Client: This site sets a patch of valines and prolines beside a loop rich in lysine and arginine, so a binder has to deal with both grease and charge. The protein is a bacterial TIGR03668 family PPOX class F420-dependent oxidoreductase.

Target: MPPALSPETVEDRLRHWPVARLATLRDSGAAHLVPVVFHWEGSRLWIPVDGKPKRDRELERVRNIERDPRATLLVDAYGDDWAALWWIHLEGRATIRRDEASEDFGDAAEGLRRKYPQYQDVPLFRGVPTLIEITPERQTSWCARDGSSGGSEGANATDPPNGGQGRAETEDE

Starting 70-residue minibinder: NLEKYSDKFKRLYRRFDRKYGDSDDDDAFMQFMIMWTPFLRETPEITDEAFEEFKDKFNETFGISDDDDD

The two are predicted to dock like this:
């Protein structure tokens, strides 16, 4: 089985990692995929919705969720240090929340303000307060190696670590 | 520290909001929020030079003139 993050590491990264990628479904069936900020409170994930106070048009991600609540979130660290790569994949169902007086809405808003100090200087909500609530139904993860041993580059490989089919082509690579 | 530059960040937000507050761009506000995250994570202290570099990149990214709103 491919290496996965421990539950404790998954929890830590969901609480502290600043950016995720949210996938929702367009009417055509195509994916709509954008970076988002988010708050993880241990069982649900919360994404703030940008209101447009002088317009009543909903954001595309909100319209998509209202039509089809299936949503997928990727949280990842992908860069040039291949030993440090990881991702967390959450599949679940999204709900658009506008019930500002409910306790869990208020707690999520407070959590977002704590996680992102930017909200001291900009409003969290610019219209009707709205959050996307995601309830995970399936969670998987992957990491390059357990990090203490030097990562995925431990073997003397001549090919780059990509998805190419060239393994069997030659030994004299 | 963001607190030391709070008034300057508020001015950047006001410029952003003037341009994007009623725009058809569904992603602009989220991108505005995300753009700040590396700035908050990089060093224990934010310098005036680092803030000016951030401001220049912000203005370029969102197509905002360097107005005399400071």
């Amino acid at each position: 089985m491919p290496p996965a993050l421990s539950p404790e590491t998954v929890e830590d990264r969901l609480r502290h990692w600043p950016v995720a990628r949210l996938a929702t479904l367009r009417d055509s069936g195509a994916a709509h995929l954008v970076p988002v900020v988010f708050h993880w409170e241990g069982s649900r994930l919360w994404i703030p919705v940008d209101g447009k106070p002088k317009r009543d048009r909903e954001l595309e991600r909100v319209r998509n969720i209202e039509r089809d609540p299936r949503a997928t979130l990727l949280v990842d660290a992908y860069g040039d240090d291949w030993a440090a790569l990881w991702w967390i994949h959450l599949e679940g169902r999204a709900t658009i929340r506008r019930d500002e007086a409910s306790e869990d809405f208020g707690d999520a808003a407070e959590g977002l303000r704590r996680k992102y100090p930017q909200y001291q200087d900009v409003p969290l909500f610019r219209g009707v307060p709205t959050l996307i609530e995601i309830t995970p139904e399936r969670q998987t993860s992957w990491c390059a190696r357990d990090g203490s041993s030097g990562g995925s580059e431990g073997a003397n490989a001549t090919d780059p670590p990509n998805g190419g089919q060239g393994r069997a082509e030659t030994e004299d690579e | 520290n963001l607190e030391k530059y709070s008034d300057k960040f508020k001015r950047l937000y006001r410029r952003f909001d003037r341009k994007y507050g009623d725009s058809d761009d569904d992603d602009a506000f989220m991108q505005f929020m995300i753009m700040w995250t590396p700035f908050l994570r990089e060093t224990p202290e934010i310098t005036d030079e680092a803030f000016e570099e951030f401001k220049d990149k912000f203005n370029e990214t969102f197509g905002i003139s360097d107005d005399d709103d400071d």

Consultant: Every structure and binding effect here is inferred by computation, not observed. Each mutant is compared with the parent sequence, meaning the best design so far.

Client: If we swap in D27W, is the binder predicted to hold the target any differently?

Consultant: Yes, it should lose hold. Binder D27, in helix 2, forms a salt bridge with target R61. Tryptophan cannot supply that charge, a likely reason, though the mutant has no reliable pose.

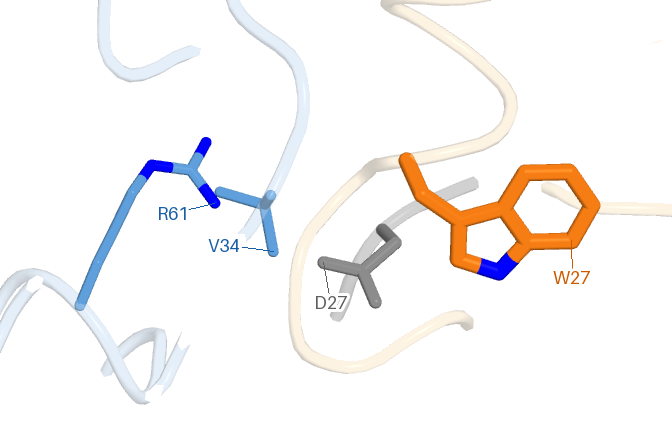
D27W near target V34 and R61, with the old side chain gray, the new one orange and target residues blue. Throughout, dashed lines are the polar contacts of just the one model drawn; a bond that most other predictions lack is treated as absent in the text.

Client: Does D25Y+F29L+F32A leave the predicted affinity intact?

Consultant: No, it drops sharply. Binder loop residue D25 makes a backbone hydrogen bond with target K52, while in helix 2, F29 rests on target D50 and R126, and F32 on target V122. Shrinking both rings may cost packing, but the pose is uncertain and the replacements are inseparable.

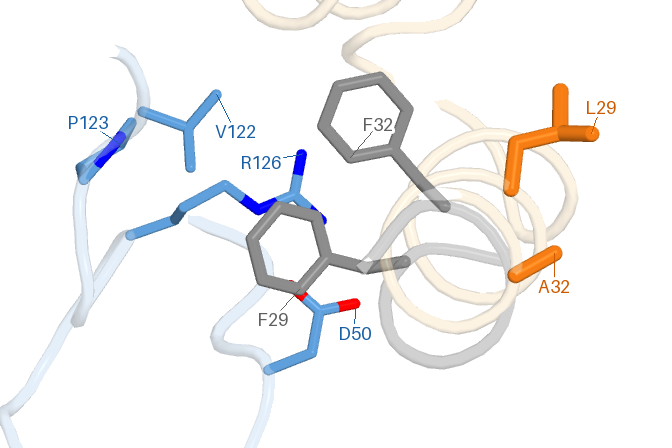
F29L and F32A, overlaid on the parent's pose, with target D50, V122, P123 and R126.

Client: Is T37D a predicted gain-of-affinity replacement?

Consultant: Yes, computed affinity improves, and this becomes the parent sequence. Binder T37, in helix 2, touches target P18 and Y116; aspartate keeps only P18, which hardly explains a gain. The cause may lie in the binder's loop, where G21 and D22 now engage target R126, and D24 trades its salt bridge with target R55 for one with R57.

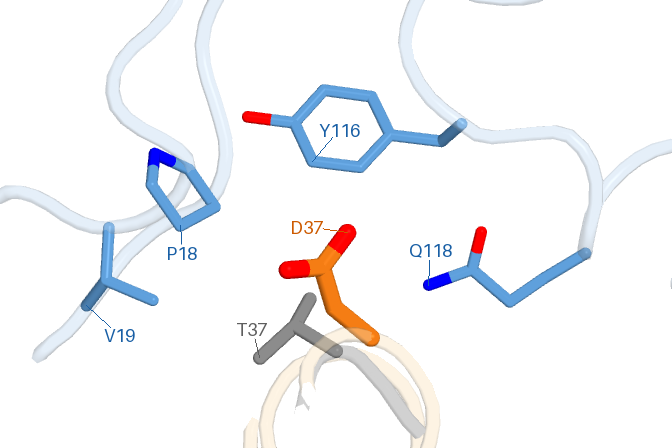
T37D with target P18, V19, Y116 and Q118.

Client: Might F29Y+M30E+W36M be expected to bind more poorly?

Consultant: Yes, much poorer binding is expected, with no dependable pose. In the parent's helix 2, F29 meets target D50 and V122, M30 covers V36 and V37, and W36 lies against Q118, D121 and V122. Putting glutamate against two valines is a plausible liability, though it is not tested alone.

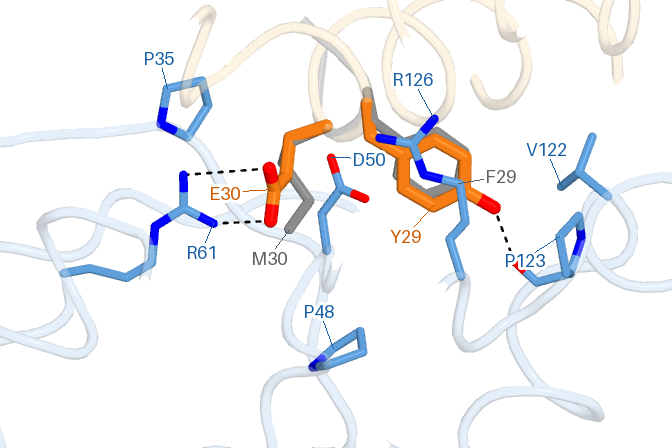
F29Y and M30E with target P35, P48, D50, R61 and V122.

Client: Is M33I+P38H+I64V likely to strengthen binding?

Consultant: Yes, a large gain is predicted, and all three join the parent sequence. Binder I33, in helix 2, keeps methionine's contacts with target Q118 and Y119 and adds V37, so a branched hydrophobe may fit well here. Binder D24 and D26 also regain salt bridges with target R55 and K52. Binder positions 38 and 64 make no lasting contact, but their share of the credit is unknown.

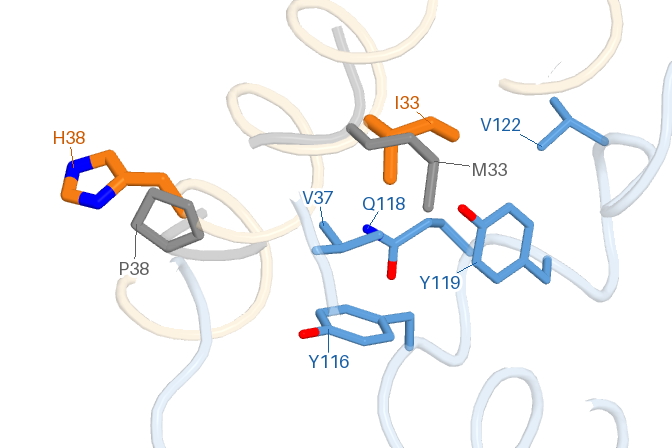
M33I and P38H with target V37, Q118, Y119 and V122.

Client: With D22W+D26Q+R41M, does the modelled hold change?

Consultant: Yes, it weakens greatly, and the pose becomes unreliable. In the parent's loop, D22 lies against target K54 and R55, and D26 pairs with K52 and R57; binder R41, in helix 2, touches target P18. Removing two acids beside so many basic residues may be the trouble.

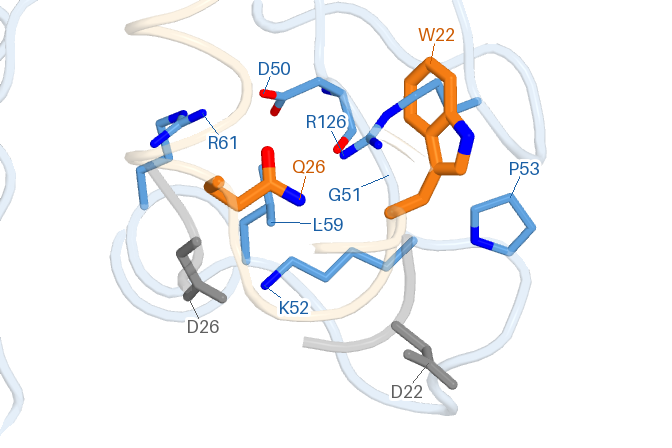
D26Q and D22W, overlaid on the parent's pose, with target K52, P53, L59 and R61.

Client: Is computed affinity preserved in K10R+I33T+I34E?

Consultant: No, it falls steeply, with no trustworthy pose. Binder K10, in helix 1, touches target D121. In helix 2, I33 sits on target V37, Q118 and Y119, and I34 on V19, P35 and V36. Polar replacements probably suit this largely greasy surface badly.

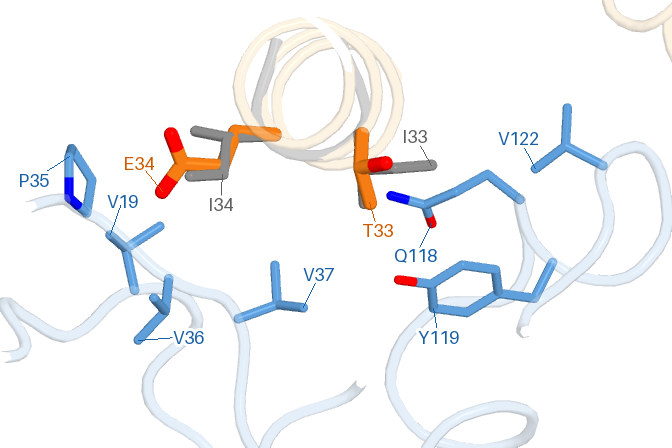
I33T and I34E, overlaid on the parent's pose, with target V19, P35, V36, V37 and Y119.

Client: Should L2Y+Y13N+I33Y raise affinity?

Consultant: No, the prediction is a large reduction. In binder helix 1, position 2 moves from target P117 and Q120 to D121, and N13 loses tyrosine's contact with target P123. Binder Y33 gives up target V37 and hydrogen bonds to R126, while the binder's loop loses bonds to K52 and R55. The new hydrogen bonds apparently cannot offset the losses.

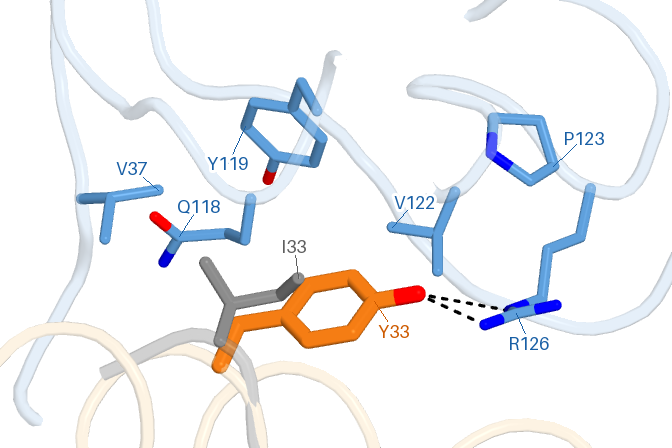
I33Y with target V37, Q118, Y119, V122 and R126.

Client: Would you expect poorer binding from S6K+D26M+F29E?

Consultant: Yes, it is predicted to be far poorer, and no pose is convincing. Binder S6, in helix 1, hydrogen bonds to target D121 in the parent. Methionine cannot make binder D26's salt bridges, and F29E puts an acid where a ring meets target D50. Any of these could contribute.

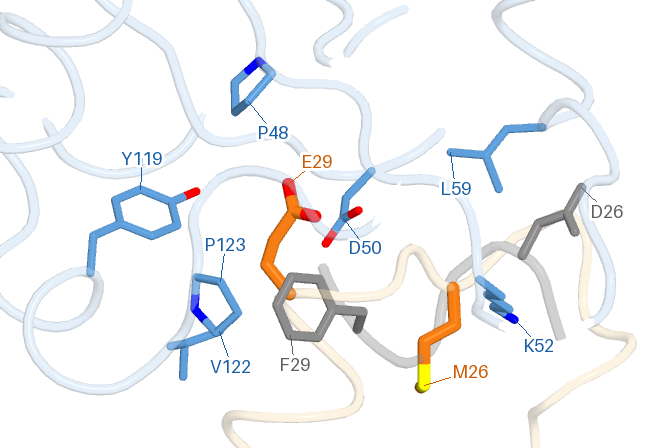
D26M and F29E with target D50, K52, L59 and V122.

Client: Is stronger binding predicted for L2A+I33P+R41L?

Consultant: No, it is expected to weaken greatly, and the pose is unresolved. Alanine offers less than binder L2 to target P117 and Q120, and leucine replaces binder R41 at target P18. Proline may distort binder helix 2 just where I33 meets target V37, Q118 and Y119.

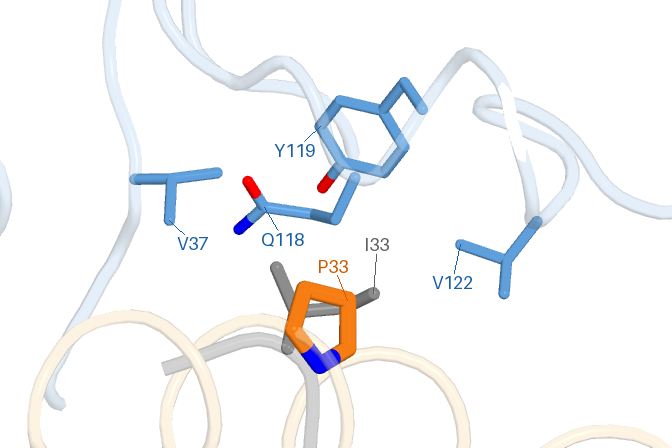
I33P with target V37, Q118, Y119 and V122.

Client: Does L2F+D22K+D24L alter the predicted grip?

Consultant: Yes, it loosens considerably. Binder F2 still rests on target P117 and Q120, but K22 leaves target K54 and R55, and L24 forfeits the salt bridge to R55. Binder S23, D25 and D26 all lose bonds to target K52, suggesting that a less acidic loop matches poorly.

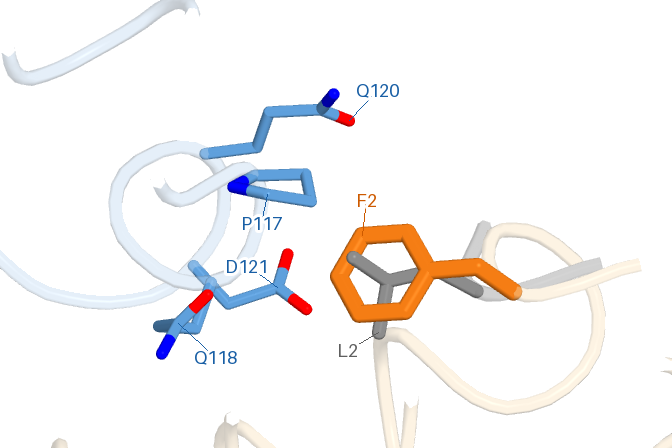
L2F with target P117, Q118, Q120 and D121.

Client: Does D26K keep the modelled affinity intact?

Consultant: No, it drops. Binder K26 still touches target L59 and reaches the backbone of K52, but the salt bridges with K52 and R57 vanish, along with neighboring loop contacts. This basic stretch of the target seems to disfavor another positive charge.

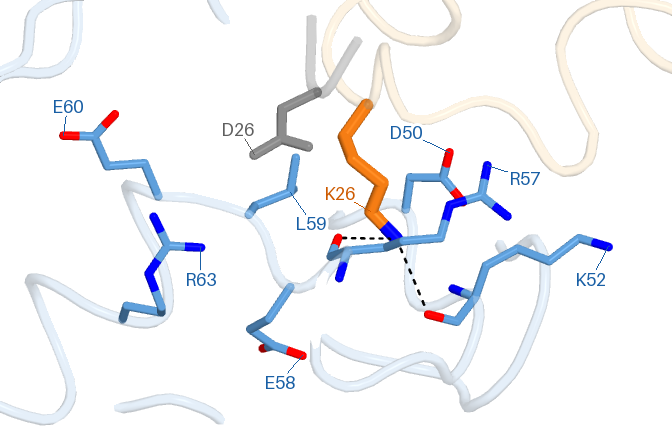
D26K with target K52, R57, L59 and E60.

Client: Is a gain in affinity predicted for L2N+D26E+R41W?

Consultant: No, a large loss is. Binder N2 lets go of target P117 and Q120. Binder E26 stays by target L59 and E60 but makes no salt bridge, and W41 leaves target P18 for P160 and R167. This mutant alone cannot apportion the loss.

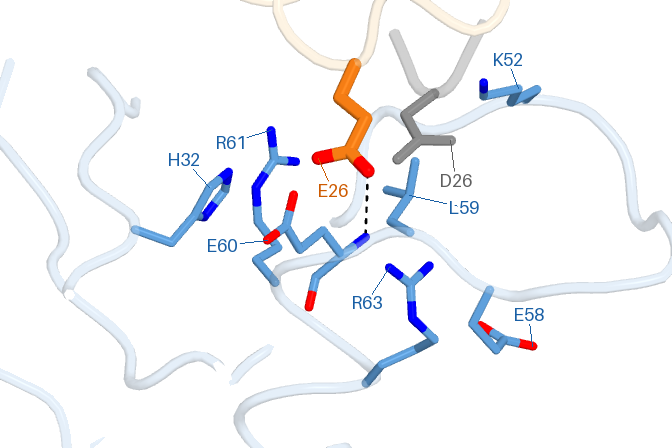
D26E with target K52, L59, E60, R61 and R63.

Client: Might D26E by itself be expected to bind more poorly?

Consultant: No, predicted binding is similar, and the parent sequence stays. Binder E26 keeps target L59 and the backbone of E60, exchanging salt bridges with K52 and R57 for one with R63. Either acid seems to serve, so the previous loss probably involves L2N, R41W or the combination.

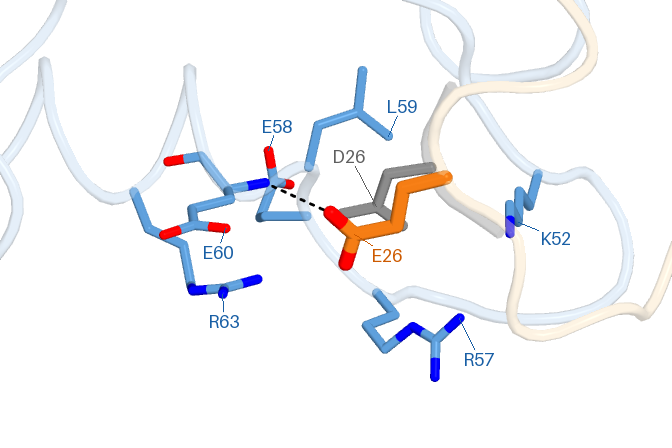
D26E with target K52, R57, L59, E60 and R63.

Client: Is S23P+L40Y+R41I likely to tighten binding?

Consultant: No, much weaker binding is predicted. In binder helix 2, Y40 adds target P117 to its Q118 contact, and I41 keeps P18. In the binder's loop, P23 swaps serine's backbone bond with target K52 for packing on P53 and K54, and D22, D24 and D25 lose contacts. Proline may reshape the loop, at a cost that new bonds to target K52 and R126 do not repay.

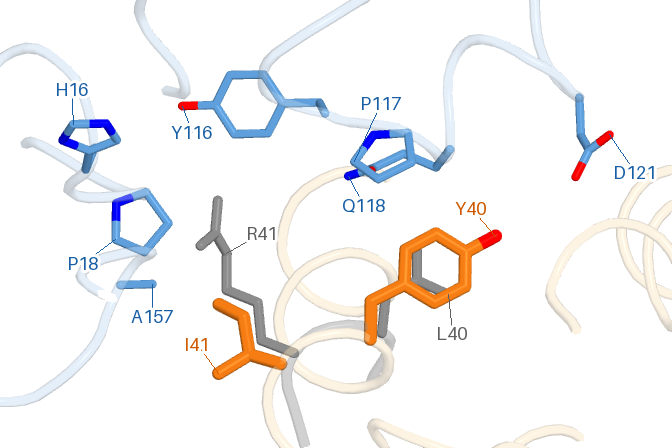
R41I and L40Y with target P18, Y116, P117 and Q118.

Client: If we swap in D17K, should the binder hold any differently?

Consultant: Yes, it loses much of its computed hold. Binder D17, in helix 1, pairs with target R126, whereas lysine finds no steady partner. The binder's loop also loses backbone bonds to target K52 and R57, so this salt bridge may help position it.

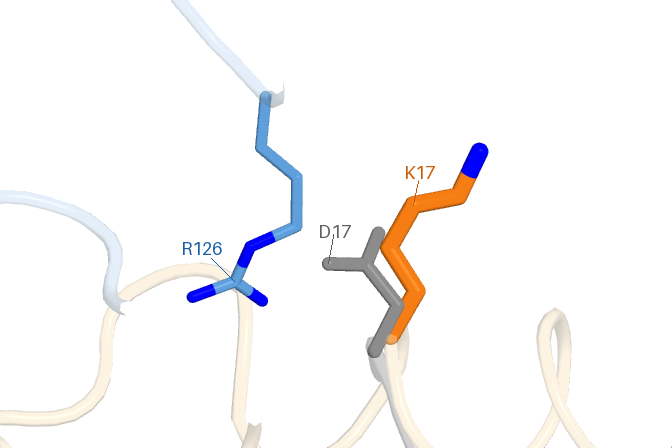
D17K with target R126.

Client: Does L2R+W36M+D56E leave the predicted affinity unchanged?

Consultant: No, it increases, and this becomes the parent sequence. Binder R2 keeps leucine's packing on target P117 and Q120 and adds a hydrogen bond to Q120, as its long stem and polar tip allow. Binder M36 keeps target Q118 and V122 but releases D121, while F9 now meets D121, and F29 and F32 meet V122. Binder E56, in helix 3, has no steady contact. No single replacement can be credited.

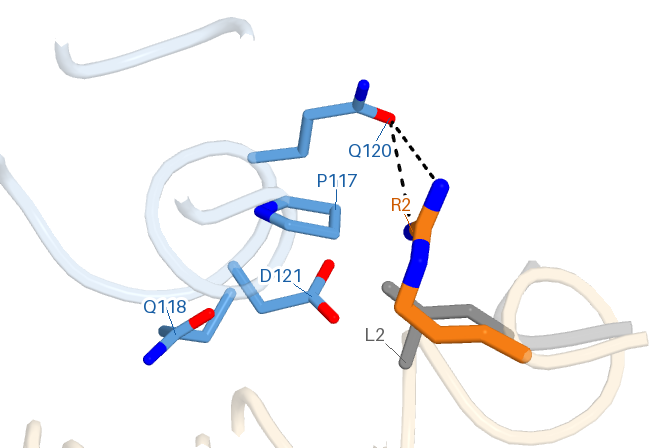
L2R with target P117, Q118, Q120 and D121.

Client: Which design is best overall?

Consultant: That last mutant, which is L2R+M33I+W36M+T37D+P38H+D56E+I64V relative to the start. It is predicted to bind far better than the starting design, with a confidently modelled interface.

Final sequence: NREKYSDKFKRLYRRFDRKYGDSDDDDAFMQFIIMMDHFLRETPEITDEAFEEFKEKFNETFGVSDDDDD

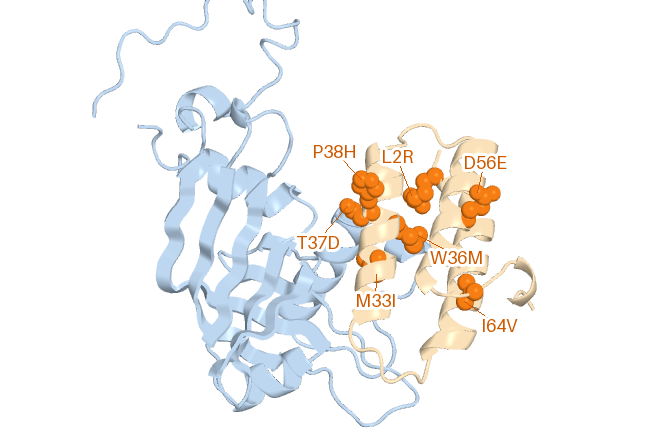
The final complex, with the target pale blue, the binder pale orange and side chains that differ from the start as orange spheres.

Client: So what does this target want from a binder?

Consultant: The predictions favor a hydrophobic face on binder helix 2, with F29, M30, F32, I33 and I34 covering target V19, P35, V36, V37, Y119 and V122. Nearby, they favor aspartate over threonine at binder position 37. Binder helix 1 lines target P117 through P123 with R2, S6, F9, K10 and Y13.

They also favor acids facing the target's basic residues: binder D17 for R126, D27 for R61, and aspartate or glutamate at 26. Single replacements support those three; the case for binder D22, D24 and the hydrophobic face comes from combined changes and is less certain. The models argue against lysine at binder 17 or 26 and tryptophan at 27, and more tentatively against polar residues on the hydrophobic face or proline at 23 or 33.